Substitutions in a minibinder against alpha-ribazole phosphatase

The surface that the binder covered on its target, alpha-ribazole phosphatase from Alphaproteobacteria, was a largely aromatic pocket bordered by helices, loops and charged side chains. All structures were modeled, and every effect on binding is an estimate untested by experiment.

Target sequence: MALIFLRHTEPTGASGLCYGRTDLPLIDTYHADFTHLANTLPPIERIVSSPLSRCHLLAASIANTRNIPLTTNPDLIEMDFGKWEGVPWNDLPRHELDQWADDFNNARPHGGESVAQLATRVRRALDNTTAEPTLWVSHMGVYRAAAWHLGHDDPWNAKLDFGTFRELA

Starting binder, 65 residues: MTDEELEEFSEDLQEIIEKIEEAFERGEISKEKAKKLIKMFEAIERFQDDIELDEALERLKKELQ

Structure prediction before any mutation:
């Protein structure tokens, strides 16, 4: 197995909000989560992280504890939700949500990234992955796009809890 | 991913879908509105970090009014 995916731990003030590129801080208790993850991950030889702090803080802690190299890759950032960023999902306009749902891959009612644009940059990140045991520290949308590219069943409904990891390939 | 993990990802969404279908069966919404609401919640779940069932039901209540 060459690729393990770790979803960032829980950000603060995020409940119910639409966010992607917005750089939210983590909840105050994250240190215990980082220690647990650093001690339970299987063997890895390098880490590639989203540059957003909710991922990078976790990745840096693991890299330091295990003394392995860490790089950032902007292709691992969550979808850019444009004008929806920071708005509660429950407050988004119905007509924009309908537009998005009717053309899930290509619609951009928020003015940010389409799902297809996200999937393209995740493909690029997958294509650049070496055979070494690698950890990605990233976001739920990236996990689902990677699962889709890798031929997993029902990838856009794939689920991974905050601060948990799974083998992708 | 296991089949069990895929089923877990749809549990809260399944409950929302069931309530939409019940509203359609009771004649409260059209078939077309039910389909659009299901698509809307499916799209949201694919990108929202952990749909909170109470929040999704609150949104659904607004849409059924």

The binder's third helix lay across this surface, followed by a loop and a fourth helix that also touched it. Each design was made from the current lead, initially the starting binder, and its substitutions were kept only if predicted binding improved. Residues numbered above 65 are the target's, and lower numbers are the binder's unless stated otherwise.

Design 1 combined F9H, E45D, R46F and R59L. Phe9 had grazed Asn157 and Lys159, the backbones of Glu45 and Arg46 had bonded to Arg144, and Arg46 had rested on Phe104 and Trp156. Arg59 had hydrogen-bonded to the backbone of Trp89, Asn90 and Leu92. Together, the substitutions severely compromised predicted affinity. Asp45 gained a salt bridge to Arg144 and Phe46 kept the aromatic contacts, but Leu59 only leaned on Asn90, and two binder salt bridges to Asp102 disappeared. Leucine's side chain cannot donate hydrogen bonds, a plausible part of the cost.

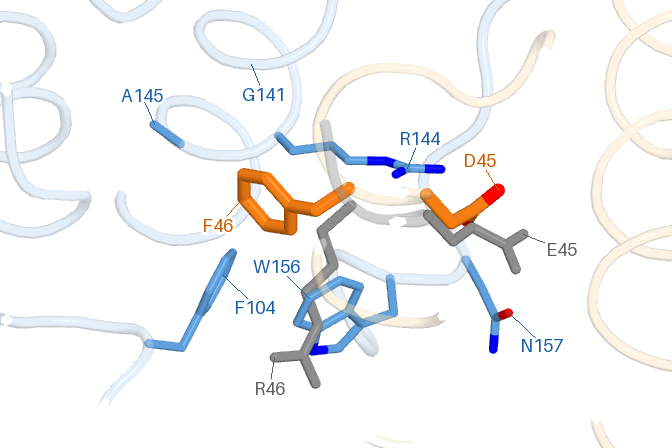
R46F and E45D near the target's Phe104, Arg144 and Trp156, with old side chains gray, new ones orange and target residues blue. The close-ups each come from a single predicted structure, whose polar contacts are dashed; only those that persist from model to model count as bonds in the text.

Design 2 paired L37M with R59Q. Leu37 had packed against Arg94, while Arg59 had bonded to the target's backbone around Asn90. In the model, the pair hurt binding badly. Met37 scarcely reached Arg94, and Gln59 only brushed Asn90. Glutamine is polar, but probably too short to replace arginine's bonds.

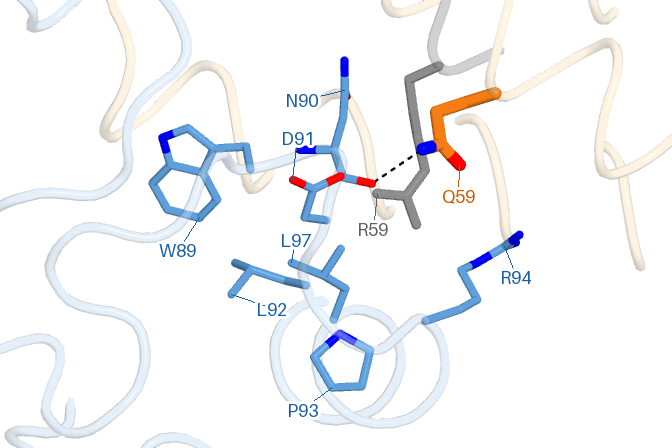
R59Q beside the target's Trp89, Asn90 and Leu92.

Design 3 made L37A and E58D, replacing the leucine against Arg94 and a fourth-helix glutamate with no steady target contact. The model indicated a weaker interface. Ala37 hardly touched Arg94 and Asp58 remained unengaged. Although Met40 now met Arg94, the lost leucine packing may have mattered, as may aspartate's poorer fit to a helix.

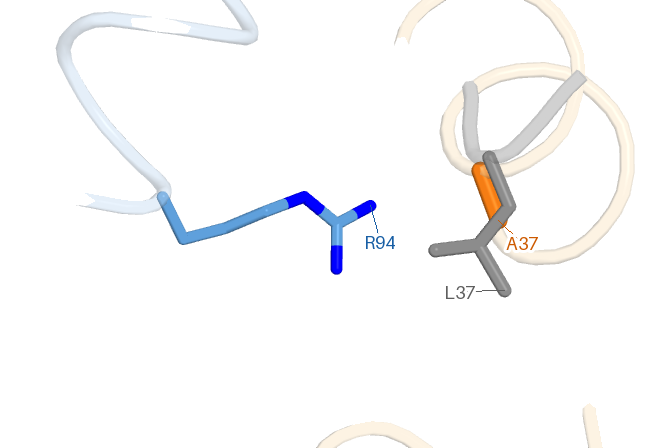
L37A next to the target's Arg94.

Design 4 introduced E58F and R59H, at the unengaged glutamate and its backbone-bonding neighbor. Affinity was estimated to be lower than that of the current lead. Both new rings packed on Asn90, and His59 hydrogen-bonded to it, but the bonds to Trp89 and Leu92 were gone. Local contact apparently could not replace arginine's reach.

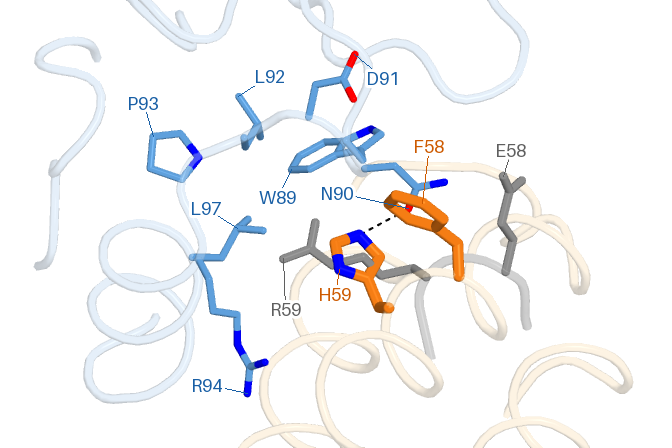
R59H and E58F beside the target's Trp89, Asn90 and Leu92.

Design 5 carried F47D and E63K. Phe47 had filled the pocket lined by Met79, Phe81, Trp89, Trp100, Phe104, Val115, Leu118, Gly141 and Trp156, and Glu63 had formed a salt bridge with Arg94. Predicted engagement of the target waned sharply. No reliable pose emerged, so contacts could not be read. Burying a carboxylate and facing an arginine with lysine would both be expected to be costly.

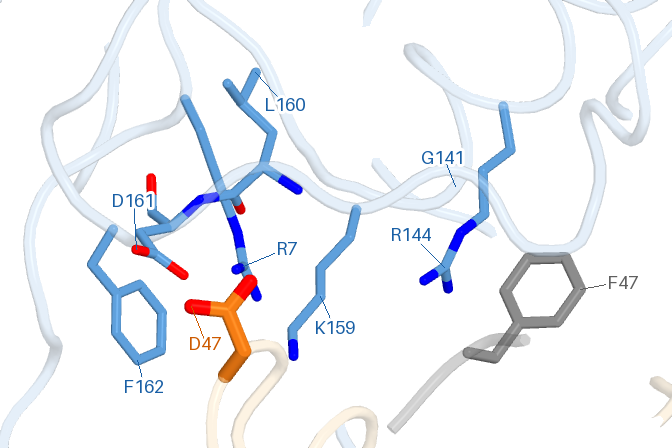
F47D, laid onto the earlier design's pose, near the target's Arg7, Gly141 and Arg144.

Design 6 joined K36R and L37Y, where Lys36 had paired with Asp102 and Leu37 had rested on Arg94. Set against the current lead, computed affinity came out far behind. Arg36 bridged to both Asp98 and Asp102, and Tyr37 hydrogen-bonded to Arg94. However, Arg36 also sat near the like charge of Arg94, and Glu63 lost its packing there. Repulsion and crowding may have outweighed the added bonds.

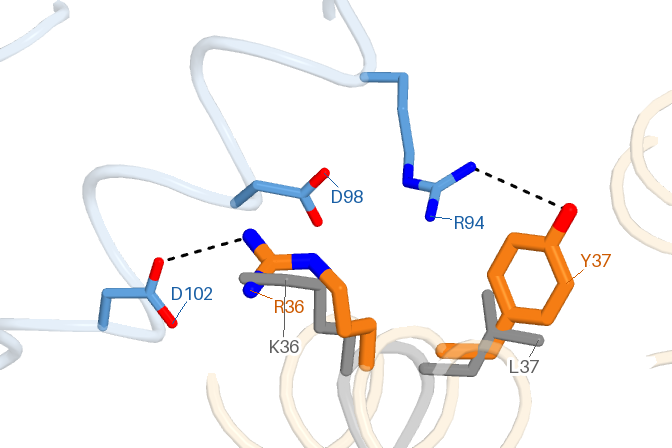
K36R and L37Y with the target's Arg94, Asp98 and Asp102.

Design 7 made E45Y and R46A. Both old residues had bonded to Arg144 through the backbone, and Arg46 had lain on Phe104 and Trp156. Introduced into the binder, the pair improved predicted affinity, and this design became the current lead. Those contacts survived, and Gln48 gained a hydrogen bond to the backbone of the target's Leu17. Alanine may have suited this spot by removing bulk and positive charge near Arg144, though its contribution could not be separated from the tyrosine's.

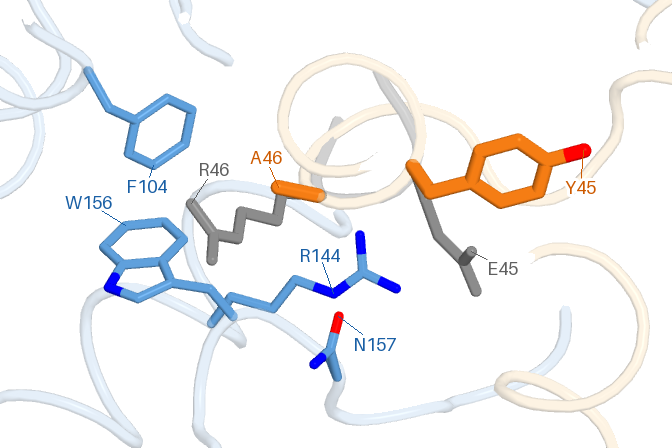
R46A and E45Y near the target's Phe104, Arg144, Trp156 and Asn157.

Design 8 combined K33E and D49E. Lys33 had made no lasting contact, and Asp49 had formed a salt bridge with the target's Arg7. When binding was modeled, these substitutions hurt it considerably. Glu49 kept the bridge and Glu33 added one to Arg94, but Phe47 lost Trp156, Lys36 lost Asp102 and Glu55 lost Asn90. Either new glutamate might have nudged the binder from its seat.

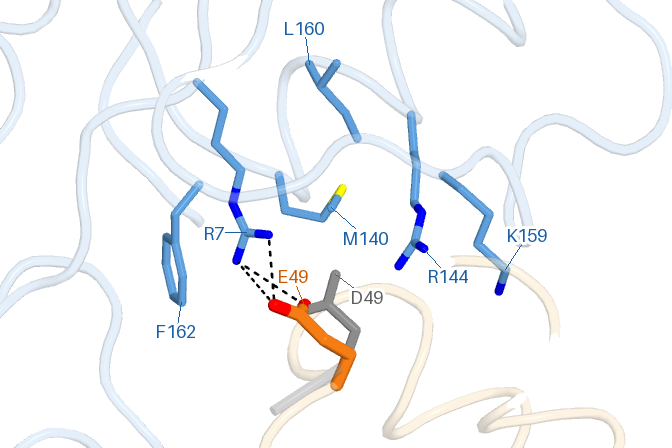
D49E near the target's Arg7, Met140 and Arg144.

Design 9 paired F47E with R59I, replacing the pocket phenylalanine and the arginine bonded to the backbone of Asn90 and Leu92. The model pointed to a greatly weakened interface. It could not place the binder with confidence. As in design 5, an acid in the hydrophobic pocket was a likely cause, and isoleucine could not supply arginine's bonds either.

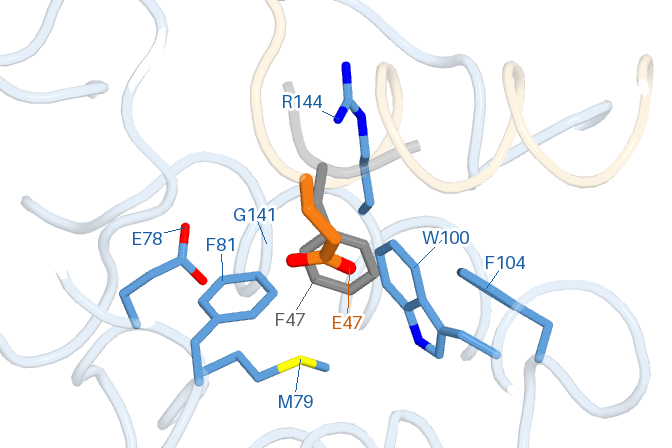
F47E among the target's Met79, Phe81, Trp100 and Phe104.

Design 10 introduced F9T and F47W. Phe9 had packed on Asn157, and Phe47 had occupied the pocket. Estimated affinity fell below that of the current lead. Thr9 touched Lys159 instead, while Trp47 kept all the pocket contacts and bonded to Arg144 through its backbone, as Tyr45 ceased to do. The pocket accommodated the larger ring, but perhaps with some strain, and the change at position 9 may also have contributed.

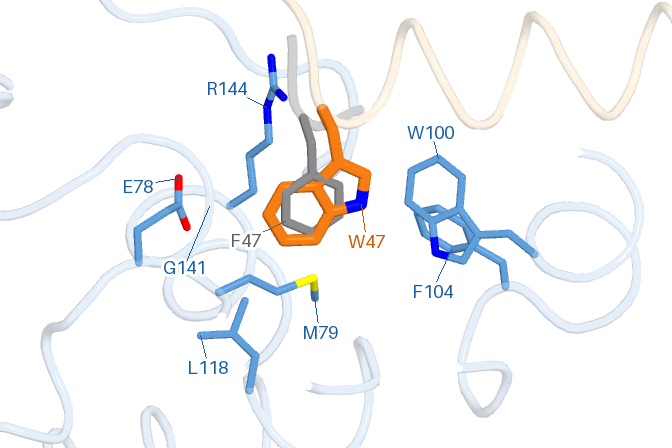
F47W among the target's Met79, Trp100, Phe104 and Leu118.

Design 11 carried A46R and Q48D. Ala46 had touched Phe104 and Trp156, and Gln48 had rested on Trp89 while bonding to the target's Leu17. Modeled engagement waned. The restored arginine made the same contacts as alanine, Asp48 lost the Leu17 bond, and Tyr45 lost its bond to Arg144. This was consistent with a preference for a small residue at 46, although the new charge beside Trp89 could also have been unfavorable.

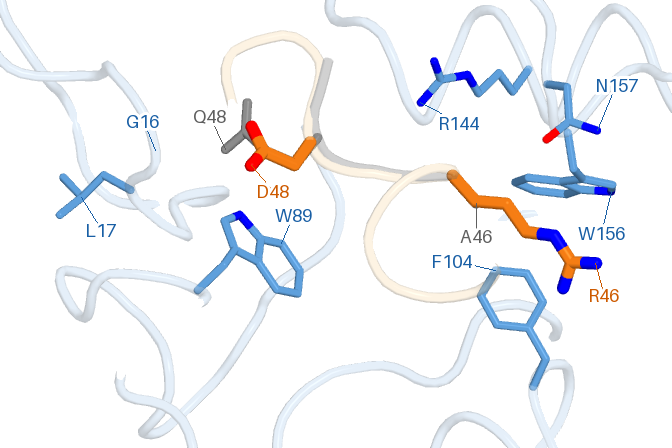
A46R and Q48D near the target's Leu17, Trp89, Phe104 and Trp156.

Design 12 joined M40N and D50P. Met40 had packed on Leu97, and Asp50 on the target's Ser15. Predicted affinity came out well behind the current lead's. Asn40 still touched Leu97 and added hydrogen bonds to Asp98, while Pro50 made no steady contact. Asparagine is a poor partner for leucine and proline restricts a loop, so either could have been responsible.

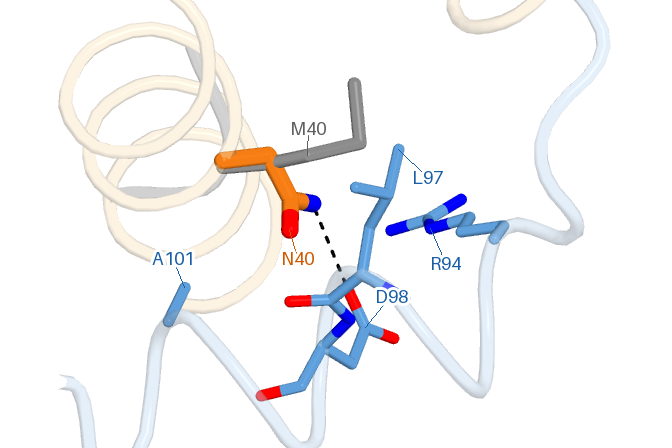
M40N beside the target's Leu97 and Asp98.

Design 13 made E5G, L37R, D49T and E63I. Glu5 had been unengaged and Leu37 had grazed Arg94, while Asp49 and Glu63 had formed salt bridges with the target's Arg7 and Arg94, respectively. The set left computed affinity heavily compromised. The binder shifted, with Gly5, Arg37 and Ile63 making no steady contact. Thr49 hydrogen-bonded to the target's Arg7 and touched Met140, probably too little to replace the two charge pairs.

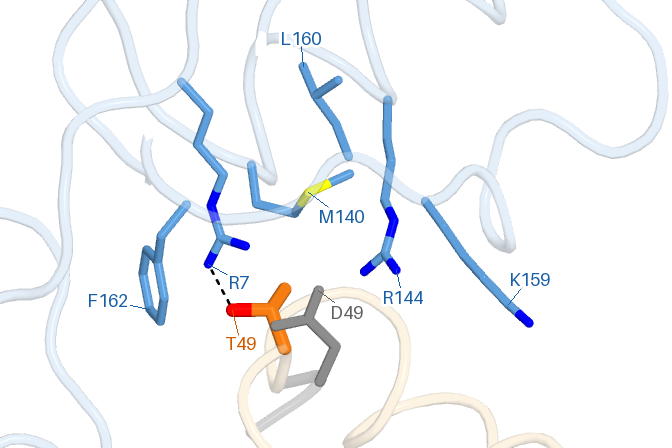
D49T near the target's Arg7 and Met140.

Design 14 combined I51M and E63Q. Ile51 had packed on Trp89, and Glu63 had paired with Arg94. The substitutions were predicted to hurt binding substantially. Neither new residue held on to the target, the pose moved, and Phe47 lost Trp156. Isoleucine's branched shape and glutamate's charge may each have helped position the binder.

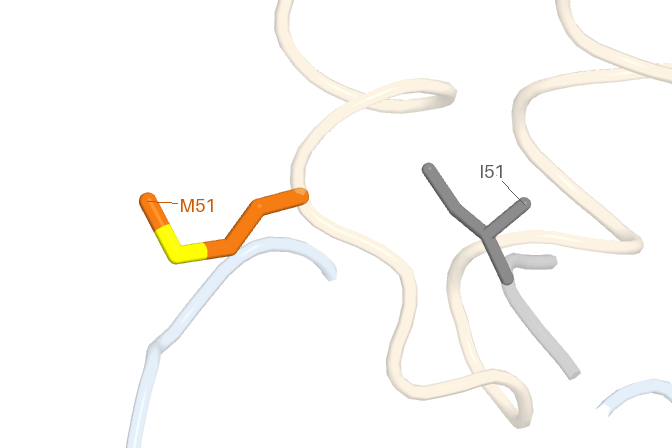
I51M with the old binder laid onto the new pose, and no target residue close enough to draw.

Design 15 paired M1L with A46Y. Met1 had had no steady partner, and Ala46 had sat against Phe104 and Trp156. According to the model, the interface weakened. Leu1 reached Lys159 and Arg166, and Tyr46 added Asn157, but Phe9 lost Asn157 and Tyr45 lost its Arg144 bond. Bulk at 46 again seemed to disturb its neighbors.

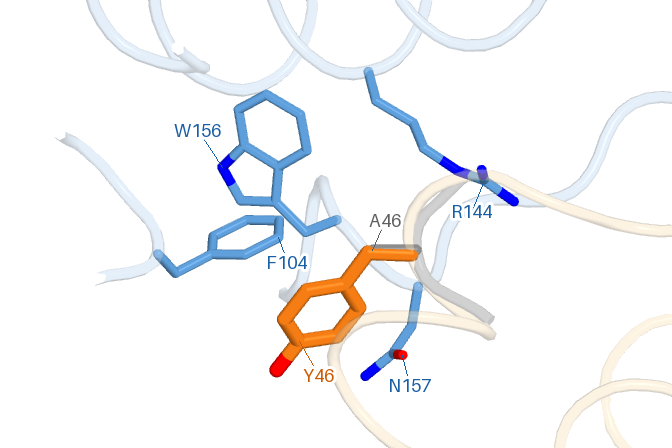
A46Y near the target's Phe104, Trp156 and Asn157.

Design 16 introduced E7A, K36A, Q48S and K62R. Glu7 and Lys62 had been unengaged, Lys36 had paired with Asp102, and Gln48 had touched Trp89 and the target's Leu17. Affinity was estimated to be higher than the current lead's, and this design took its place. Ala7 made no contact and Ala36 gave up the salt bridge. Ser48 stayed on Trp89, Arg62 bonded to the backbone of Asn90, and Asp50 gained a backbone-to-backbone bond with the target's Gly16. The smaller serine may have let the loop settle closer, but no substitution could be credited alone.

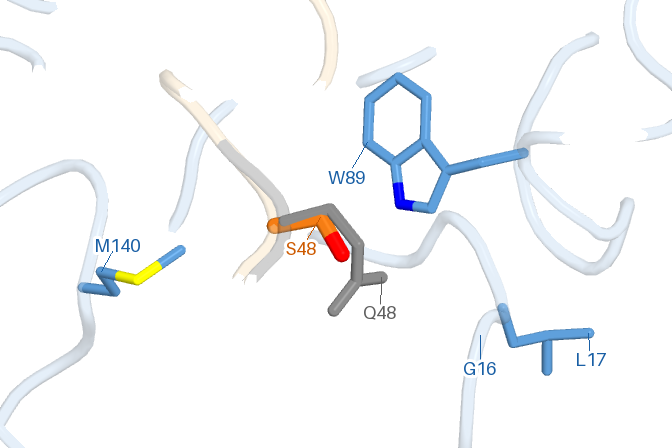
Q48S near the target's Gly16, Leu17 and Trp89.

Design 17 carried Y45K and D50L. Tyr45 had bonded to Arg144 through its backbone, and Asp50 had hydrogen-bonded to the target's Ser15 and Gly16. Predicted engagement dropped steeply. Lys45 kept its backbone bond and added a bond to Asn157, but Leu50 only skimmed the target's Gly16 and Trp89. The pose shifted and Ile51 left Trp89, suggesting that the polar contacts at 50 had steadied the loop.

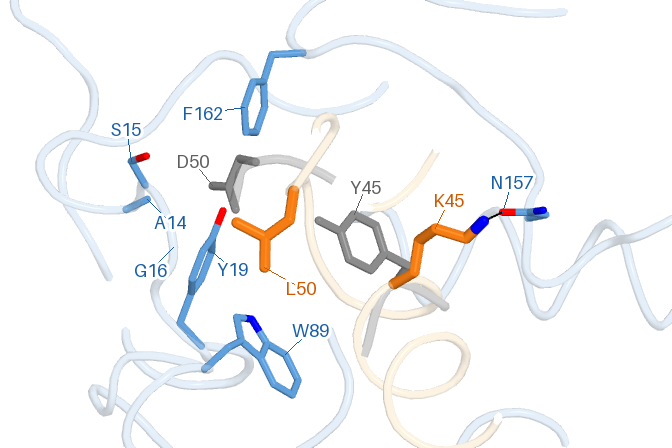
D50L and Y45K near the target's Ser15, Gly16, Trp89 and Asn157.

The best overall was design 16, carrying E7A, K36A, E45Y, R46A, Q48S and K62R. It had a confidently modeled interface and was predicted to bind far better than the starting binder.

Final sequence: MTDEELAEFSEDLQEIIEKIEEAFERGEISKEKAKALIKMFEAIYAFSDDIELDEALERLKRELQ

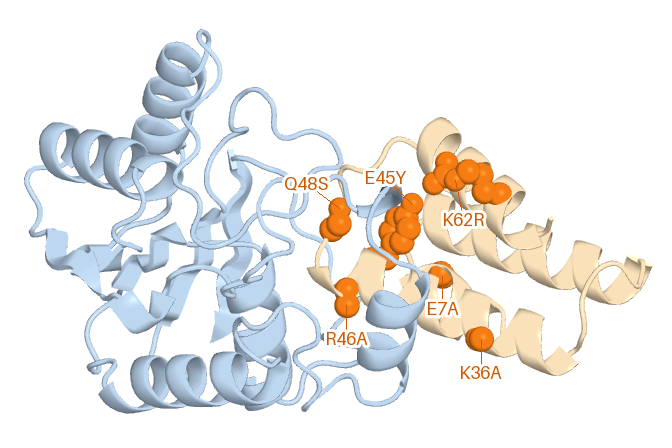
The final complex, with the target pale blue, the binder pale orange and side chains that differ from the start as orange spheres.

For this target, the predictions favored a hydrophobic core ringed by well-placed polar contacts, though substitutions always came in groups and each positional preference is an inference. Phenylalanine at binder position 47 filled the pocket, surrounded by nonpolar packing from Met40, Ala43, Ile44 and Ile51. Small residues suited 46 and 48, alongside tyrosine at 45. Aspartates at 49 and 50 held the target's Arg7 and its Ser15–Gly16 loop. Arginines at 59 and 62 bonded to the backbone around Asn90, while Leu37 and Glu63 met Arg94. The predictions disfavored an acid in the pocket, bulk at 46, a shorter side chain at 59, loss of the acids at 49, 50 or 63, and added positive charge near Arg94. Extra salt bridges did not rescue designs that disturbed these contacts.